Side-chain replacements in a minibinder for EpsM

The target is the putative acetyltransferase EpsM from Bacteroidota, possibly a single domain of it.

Target sequence: MSNICLFGASGHGKVVKDVAASTNTVIDAFIDDHPKSEFLQGIPVVSSSKIATYAGNKFLISIGNNSVRKVLSQKIKNDFTRLIHKTATISPSAKIAEGTVIMNGTNINADANIGKHVIINTAAIIEHDCHIGDFVHISPNATITGNVTIGEGTHIGAGAIVIPNIKIGKWATIGAGAVIINDVPDDAVVVGNPGKIKKYNNE

Starting 71-residue minibinder: SEQEQRQRLIRSYIRNASRFLREGDLEHAGFLLKFVRYYDDNDPDIQKLNMKRFRKAMKQLEQLEAAEAAQ

In silico complex, binder last:
Amino acid sequence: MSNICLFGASGHGKVVKDVAASTNTVIDAFIDDHPKSEFLQGIPVVSSSKIATYAGNKFLISIGNNSVRKVLSQKIKNDFTRLIHKTATISPSAKIAEGTVIMNGTNINADANIGKHVIINTAAIIEHDCHIGDFVHISPNATITGNVTIGEGTHIGAGAIVIPNIKIGKWATIGAGAVIINDVPDDAVVVGNPGKIKKYNNE
Amino acid sequence: SEQEQRQRLIRSYIRNASRFLREGDLEHAGFLLKFVRYYDDNDPDIQKLNMKRFRKAMKQLEQLEAAEAAQ
Repeated sequence: MSNICLFGASGHGKVVKDVAASTNTVIDAFIDDHPKSEFLQGIPVVSSSKIATYAGNKFLISIGNNSVRKVLSQKIKNDFTRLIHKTATISPSAKIAEGTVIMNGTNINADANIGKHVIINTAAIIEHDCHIGDFVHISPNATITGNVTIGEGTHIGAGAIVIPNIKIGKWATIGAGAVIINDVPDDAVVVGNPGKIKKYNNE
Repeated sequence: SEQEQRQRLIRSYIRNASRFLREGDLEHAGFLLKFVRYYDDNDPDIQKLNMKRFRKAMKQLEQLEAAEAAQ
């Protein structure tokens, strides 16, 4: 029987632990580059220098920052698991890749394709035929409507709404509560209702 | 339950420590058994468990450490 480890012992790590608990998945340890205590909620917190002790465990990266999660996914040699909260409602035709965590109260509809190391946060909705790229974070209560494509590494802010058939590029940032009615280019920061490009992440 | 998850964690640590001991990896075995000892000392739910395998693993670790020190 193989228990899992979580890489990241922060607030997000606690939420991911609750997802694991919802399906009776046991966490052997939190692994962290900079442990702040020996235990988090009764689970050992172990320095990443000791990660070889857990070579037999599958991992999930419990770090909210998308670029940091991507870098860690390339360094960690273990196989990755996925975690889906017991209360999530997921279409049988949806596909969810390794390393992804699906939080409580979420809905993922028909033929949605969810990439690797994605965060689908609390109560988010992913409608039919959506393509969600690797390392995307869909924040709490966001609504992604039908046939939307979201590029790798993009962050969709809490409560944001994306209308059908929109293409959002890579490494974009959609502000909380934004209403997206036009395609969004790579690296764009979009805020407001209706969404307007405020700047680009490299500016 | 939280109790069941801690018990399963502890059994995983004991199993893995025993494997490390069979492989001669005293450092990794000792590291895991340190956490098991912490729970055995401090957690009533763990203190209820039959800890024969933990005690056997600790004794084996002590014997192997003593043998290594004599080299």

The site runs from target Ala21 through the loop bearing Asn24, Val26 and Asp28 to Phe39, Pro44, Val46, Lys50, Thr53 and Tyr54. Binder helices 1 and 2 lie against it. All structures and binding changes described here come from computation, not experiment.

Replacements always refer to the binder. Each variant is built on and compared with the current lead, initially the starting design.

(1) Binder Tyr38, in helix 2, packs against target Phe39. Upon p.Tyr38His, the complex is predicted to form far less readily. No reliable pose emerges, so the cause cannot be traced to a contact.

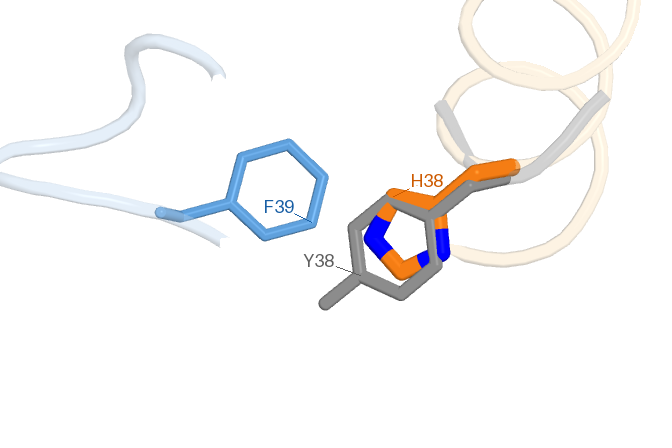
Close-up of p.Tyr38His by target Phe39, with the old side chain gray, the new one orange and target residues blue. In every panel, a dashed line is a polar contact in that particular model; the description keeps to bonds found in a majority of the models.

(2) In p.Gln5Ala+p.Ser12Ala+p.Phe35Ile+p.Arg53Glu, the first three original residues respectively touch target Ala21, hydrogen-bond to target Asp28, and cover target Phe39, Pro44 and Val46. Binder Arg53, in helix 3, has no stable contact. If these replacements go ahead, the current lead is expected to remain much the better binder. The variant cannot be placed confidently; losing a hydroxyl and an aromatic ring may both matter.

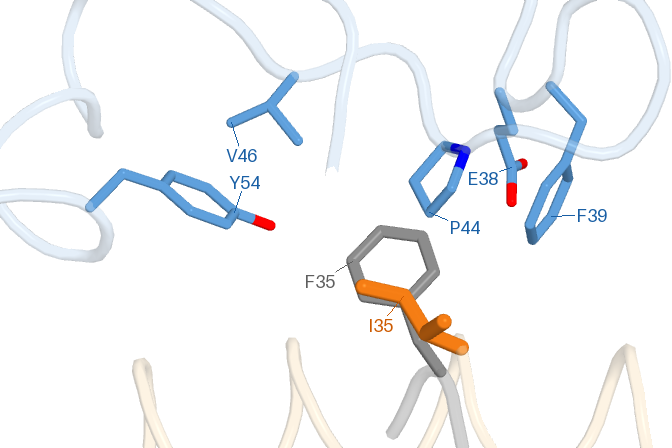
The p.Phe35Ile replacement near target Phe39, Pro44 and Val46.

(3) Binding is examined for p.Arg8Lys+p.Phe35Tyr, which alters an arginine bonded to the target Asn24 backbone and the ring over target Pro44. The predicted result is a large loss, with no dependable pose. Lysine offers fewer hydrogen-bonding options, and tyrosine brings a hydroxyl to a nonpolar patch; either could be responsible.

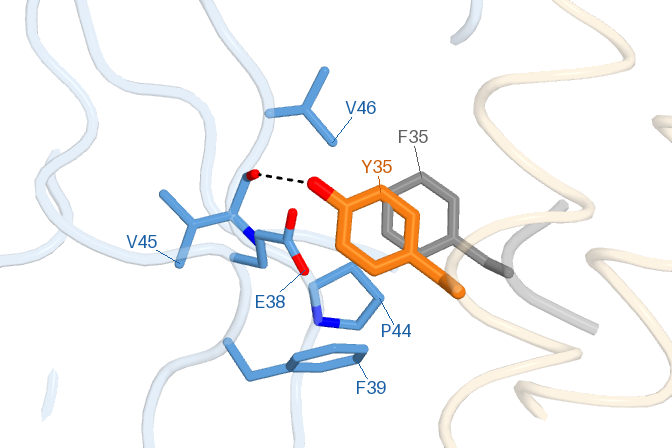
The p.Phe35Tyr replacement near target Phe39, Pro44 and Val46.

(4) Binder Phe20, in helix 1, rests on target Thr53. The modeled complex suggests that p.Phe20Tyr tightens binding. The ring keeps its packing and now hydrogen-bonds to the backbone of target Ala52 and Thr53, so the added hydroxyl probably explains the gain. This variant becomes the current lead.

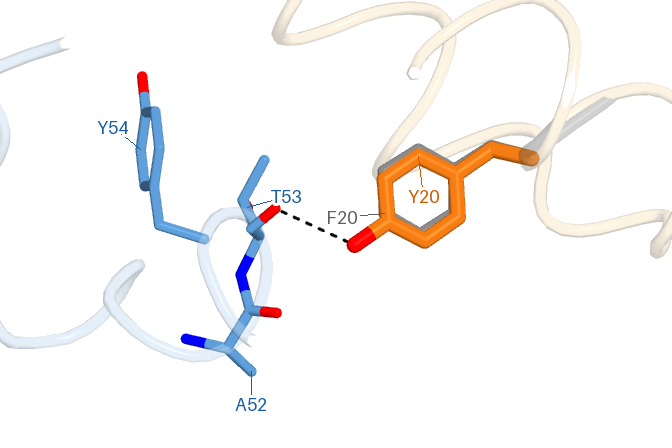
The p.Phe20Tyr replacement beside target Ala52, Thr53 and Tyr54.

(5) The variant p.Arg6Leu+p.Tyr13Leu+p.Phe35Tyr+p.Tyr38Phe alters binder Arg6, which grazes target Gly42; Tyr13, which packs on target Asp28, Pro44 and Tyr54 and hydrogen-bonds to Asp28 and Tyr54; and both rings touching target Phe39. Upon these replacements, the complex is predicted to form much less readily. Without a credible pose, the cost cannot be apportioned.

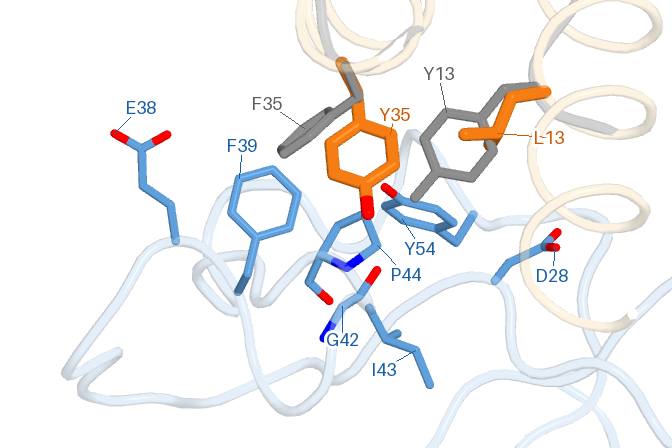
The p.Tyr13Leu+p.Phe35Tyr replacements, overlaid on the earlier pose, near target Asp28, Phe39, Pro44 and Tyr54.

(6) In p.Tyr13Ser+p.Tyr39Phe, the original tyrosines hydrogen-bond to the target backbone at Asp28 and Gly42, respectively. If both are replaced, the current lead is expected to bind far better than the variant. No pose is convincing. Serine is probably too short to stand in for tyrosine, and phenylalanine lacks the hydroxyl.

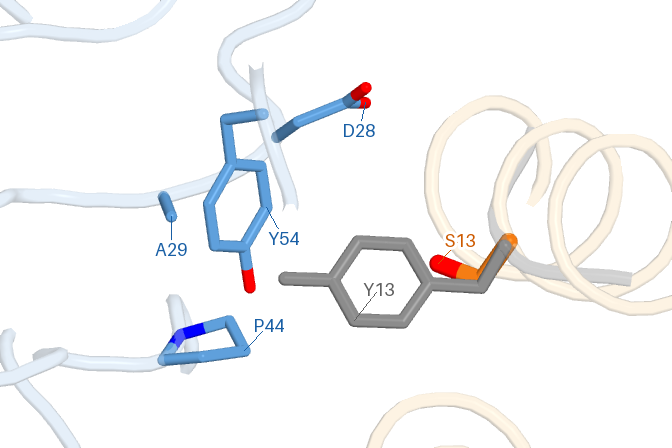
The p.Tyr13Ser replacement, overlaid on the earlier pose, near target Asp28, Pro44 and Tyr54.

(7) Binding is examined for p.Arg6Glu+p.Tyr13Phe, at the light contact with target Gly42 and the tyrosine bridging target Asp28 and Tyr54. The computed result is a large loss, and placement is uncertain. The missing hydroxyl is a plausible cause, but so is the charge reversal.

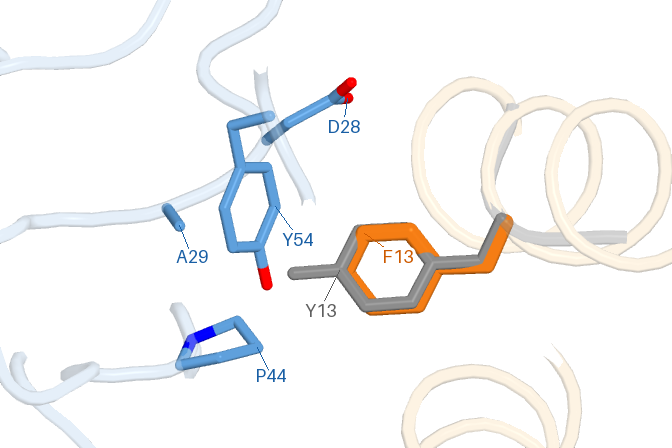
The p.Tyr13Phe replacement, overlaid on the earlier pose, near target Asp28, Pro44 and Tyr54.

(8) Binder Tyr38, against target Phe39, is revisited with Tyr20 now present. The modeled complex suggests that p.Tyr38His greatly loosens binding. The histidine still meets target Phe39, while binder His28 loses its packing on target Ala52. These small shifts hardly explain the drop.

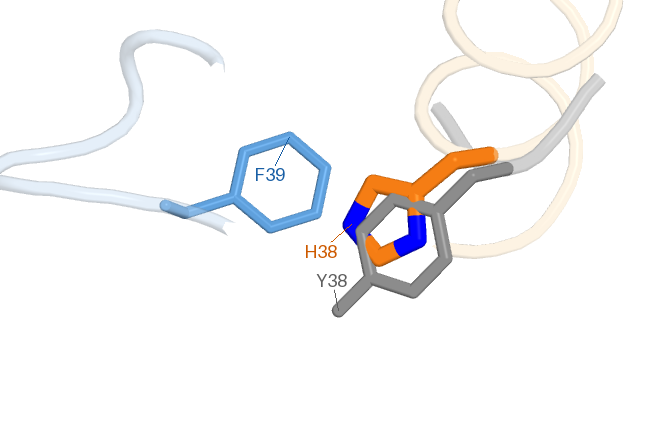
The p.Tyr38His replacement beside target Phe39.

(9) Binder Leu9, in helix 1, lies against target Asp28. Upon p.Leu9Arg, the complex is predicted to form about as readily. Arginine hydrogen-bonds to the target Ile27 backbone and packs on target Asp28, Ile43 and Pro44. The cost of ordering a flexible side chain may offset these contacts. The current lead is retained.

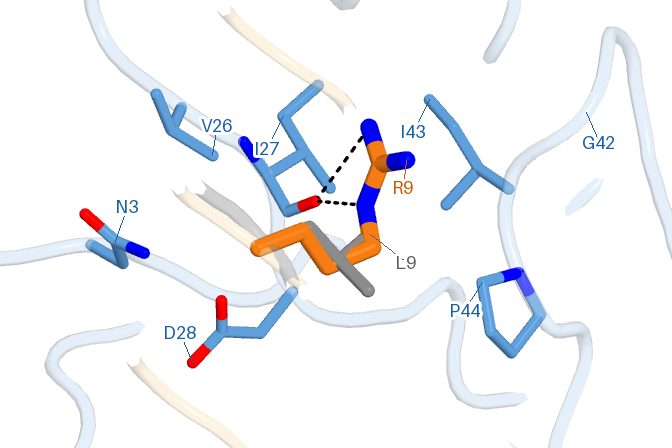
The p.Leu9Arg replacement among target Ile27, Asp28, Ile43 and Pro44.

(10) Binder Arg6 only brushes target Gly42. If p.Arg6Leu goes ahead, the current lead is expected to stay the stronger binder by a wide margin. No trustworthy pose results, which so light a contact does not explain. The loss cautions against blaming variants 5 and 7 on position 13 alone.

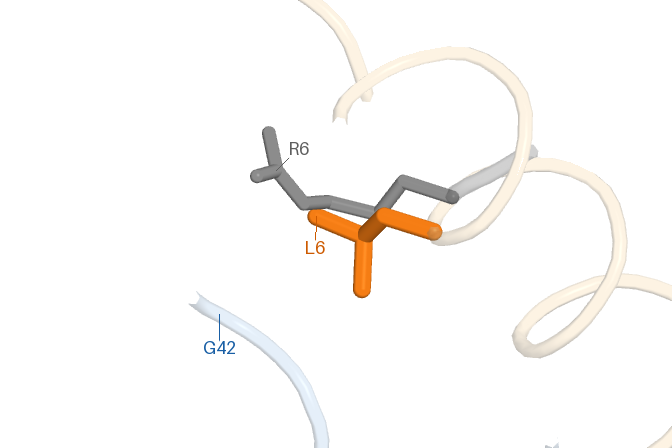
The p.Arg6Leu replacement, overlaid on the earlier pose, near target Gly42.

(11) Binding is examined for p.Gln5Leu+p.Tyr38His, where the glutamine touches target Ala21 and Val26 and the tyrosine touches target Phe39. The predicted result is a gain, and both replacements are carried forward. Leucine extends its packing to target Asn24, and histidine stays on Phe39. Binder Arg6 and Ser12 gain hydrogen bonds to the target Gly42 backbone and Asn3, respectively. Only Leu5 distinguishes this design from variant 8, so it appears responsible, probably by suiting the nonpolar alanine and valine better than glutamine does.

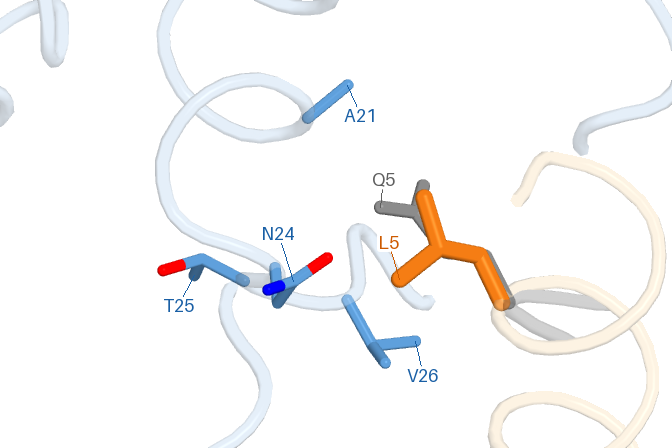
The p.Gln5Leu replacement beside target Ala21, Asn24 and Val26.

(12) In p.Leu5Ile+p.His28Val, the leucine packs on target Ala21, Asn24 and Val26, and the histidine, in helix 2, hydrogen-bonds to target Thr53. The modeled complex suggests that the pair sharply loosens binding. Isoleucine keeps the same partners, but valine scarcely reaches Thr53, and binder Tyr20 and Leu32 lose packing on target Thr53 and Tyr54, respectively. The lost polar contact is a likely contributor, although both β-branched residues also suit helices less well.

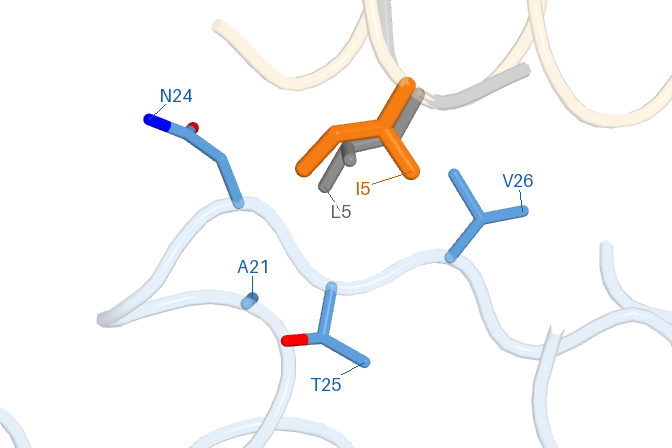
The p.Leu5Ile replacement beside target Ala21, Asn24 and Val26.

(13) The variant p.His28Ser+p.Phe31Leu alters that same histidine and a ring lying on target Val46, Lys50 and Thr53. Upon these replacements, the complex is predicted to form more readily, and the variant becomes the current lead. Serine preserves the hydrogen bond to Thr53, while leucine keeps Lys50 and Thr53 but leaves Val46. The hydrogen bonds gained in variant 11 disappear. Smaller side chains may seat helix 2 better, though neither is tested alone.

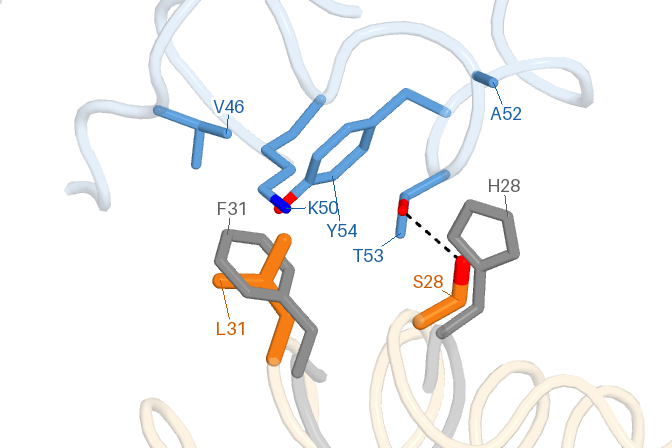
The p.His28Ser+p.Phe31Leu replacements near target Val46, Lys50 and Thr53.

(14) In p.Leu9Arg+p.Asp41Glu, the leucine touches target Asp28 and the aspartate has no persistent partner on the target. If these replacements go ahead, the current lead is expected to be roughly matched, so it stays. Arginine repeats its contacts from variant 9, again without evident benefit, and glutamate does not engage the target.

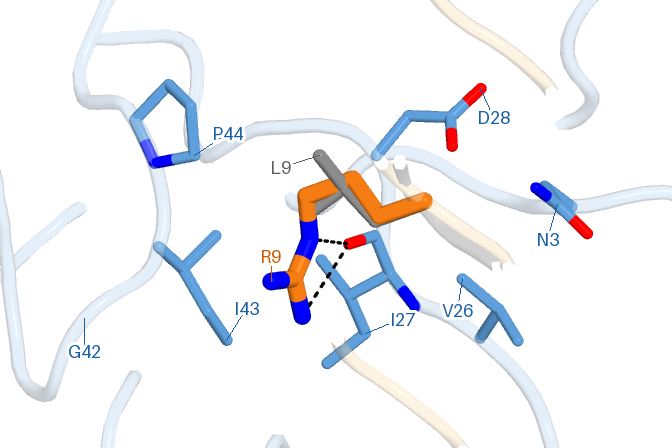
The p.Leu9Arg replacement among target Ile27, Asp28, Ile43 and Pro44.

(15) Binding is examined for p.Leu5Ile+p.Arg8Asn+p.Tyr20Trp+p.Glu27Gln. The original residues respectively pack around target Ala21, bond to the target backbone at Asn24 and at Thr53, and form a salt bridge with target Lys50. The computed result is a large loss. Tryptophan keeps the Thr53 bond, but isoleucine leaves Ala21, asparagine loses the Asn24 bond, and neutral glutamine only skims Lys50. These losses may add up.

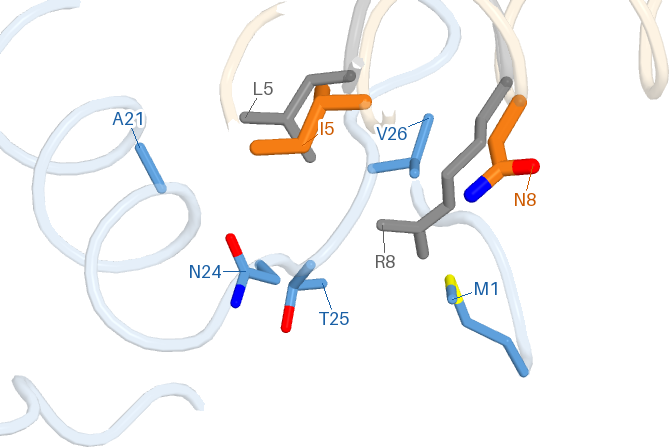
The p.Leu5Ile+p.Arg8Asn replacements near target Ala21, Asn24 and Val26.

(16) The variant p.Leu9Pro+p.Lys34Arg alters the leucine on target Asp28 and a helix 2 lysine paired with target Glu38. The modeled complex suggests that it loosens binding severely. Proline touches target Val26 instead, and arginine fails to keep the salt bridge despite its charge. Proline may also distort helix 1.

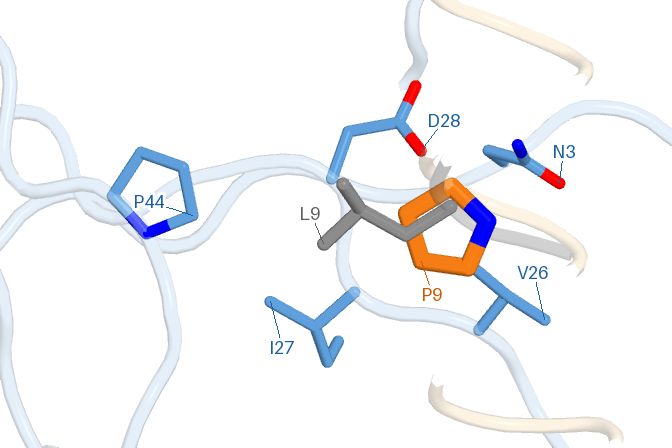
The p.Leu9Pro replacement near target Val26 and Asp28.

(17) In p.Leu9Arg+p.Ile10Val+p.Arg11Ala+p.Asp40Ile, only the leucine steadily touches the target, at Asp28. Upon these replacements, the complex is predicted to form more readily, and all are carried forward. Arginine bonds to the target Ile27 backbone and packs on Asp28 and Pro44, and binder Tyr39 regains packing on Pro44. Since Arg9 makes little difference in variants 9 and 14, the other replacements may help indirectly, although none makes a lasting target contact.

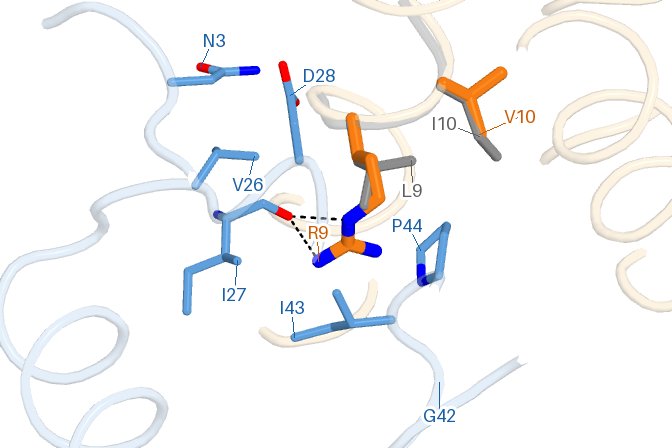
The p.Leu9Arg+p.Ile10Val replacements near target Ile27, Asp28 and Pro44.

(18) In p.Arg8Lys+p.Leu32Tyr, the arginine bonds to the target Asn24 backbone and packs on Val26, while the leucine lies on target Thr53 and Tyr54. If these replacements go ahead, the current lead is expected to remain the better binder. Lysine keeps only Val26. Tyrosine keeps both partners, but binder Tyr13 loses its bond to target Tyr54, and binder Arg9 shifts toward target Val26 and Ile43. Either the missing Asn24 bond or crowding by the larger ring could account for the loss.

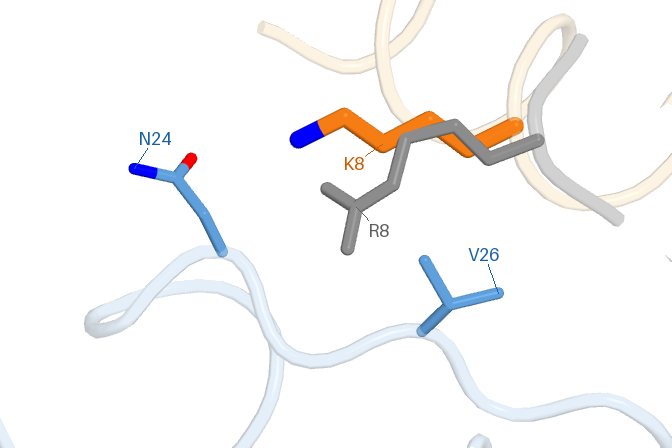
The p.Arg8Lys replacement beside target Asn24 and Val26.

The best design overall is variant 17, which also inherits the replacements of variants 4, 11 and 13. It has a confidently modeled interface and is predicted to bind far better than the starting design.

Final sequence: SEQELRQRRVASYIRNASRYLREGDLESAGLLLKFVRHYIDNDPDIQKLNMKRFRKAMKQLEQLEAAEAAQ

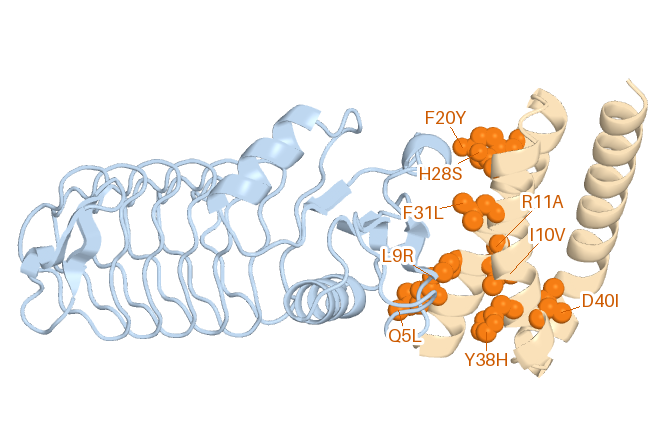
The final complex, with the target pale blue, the binder pale orange and side chains that differ from the start as orange spheres.

On binder helix 1, the predictions favor leucine at position 5 against target Ala21 and Val26, and side chains that hydrogen-bond to the target backbone: Arg8 to Asn24, Tyr13 to Asp28 and Tyr20 to Thr53. Binder Ser12 adds a hydroxyl for target Asp28, position 9 accepts leucine or arginine, and Arg6 is worth keeping despite its light contact.

On binder helix 2, they favor a hydrogen-bonding residue at position 28 and leucines at 31 and 32 around target Thr53, Phe35 on the nonpolar patch at target Pro44, and Tyr39 reaching the target Gly42 backbone. Binder Glu27 and Lys34 complement the charges of target Lys50 and Glu38.

The predictions argue against leucine at binder position 6 and against His38 without Leu5. More tentatively, because these changes occur only in combination, they disfavor isoleucine at 5, shorter side chains at 8, proline at 9, valine at 28, and replacing Tyr13 or Phe35.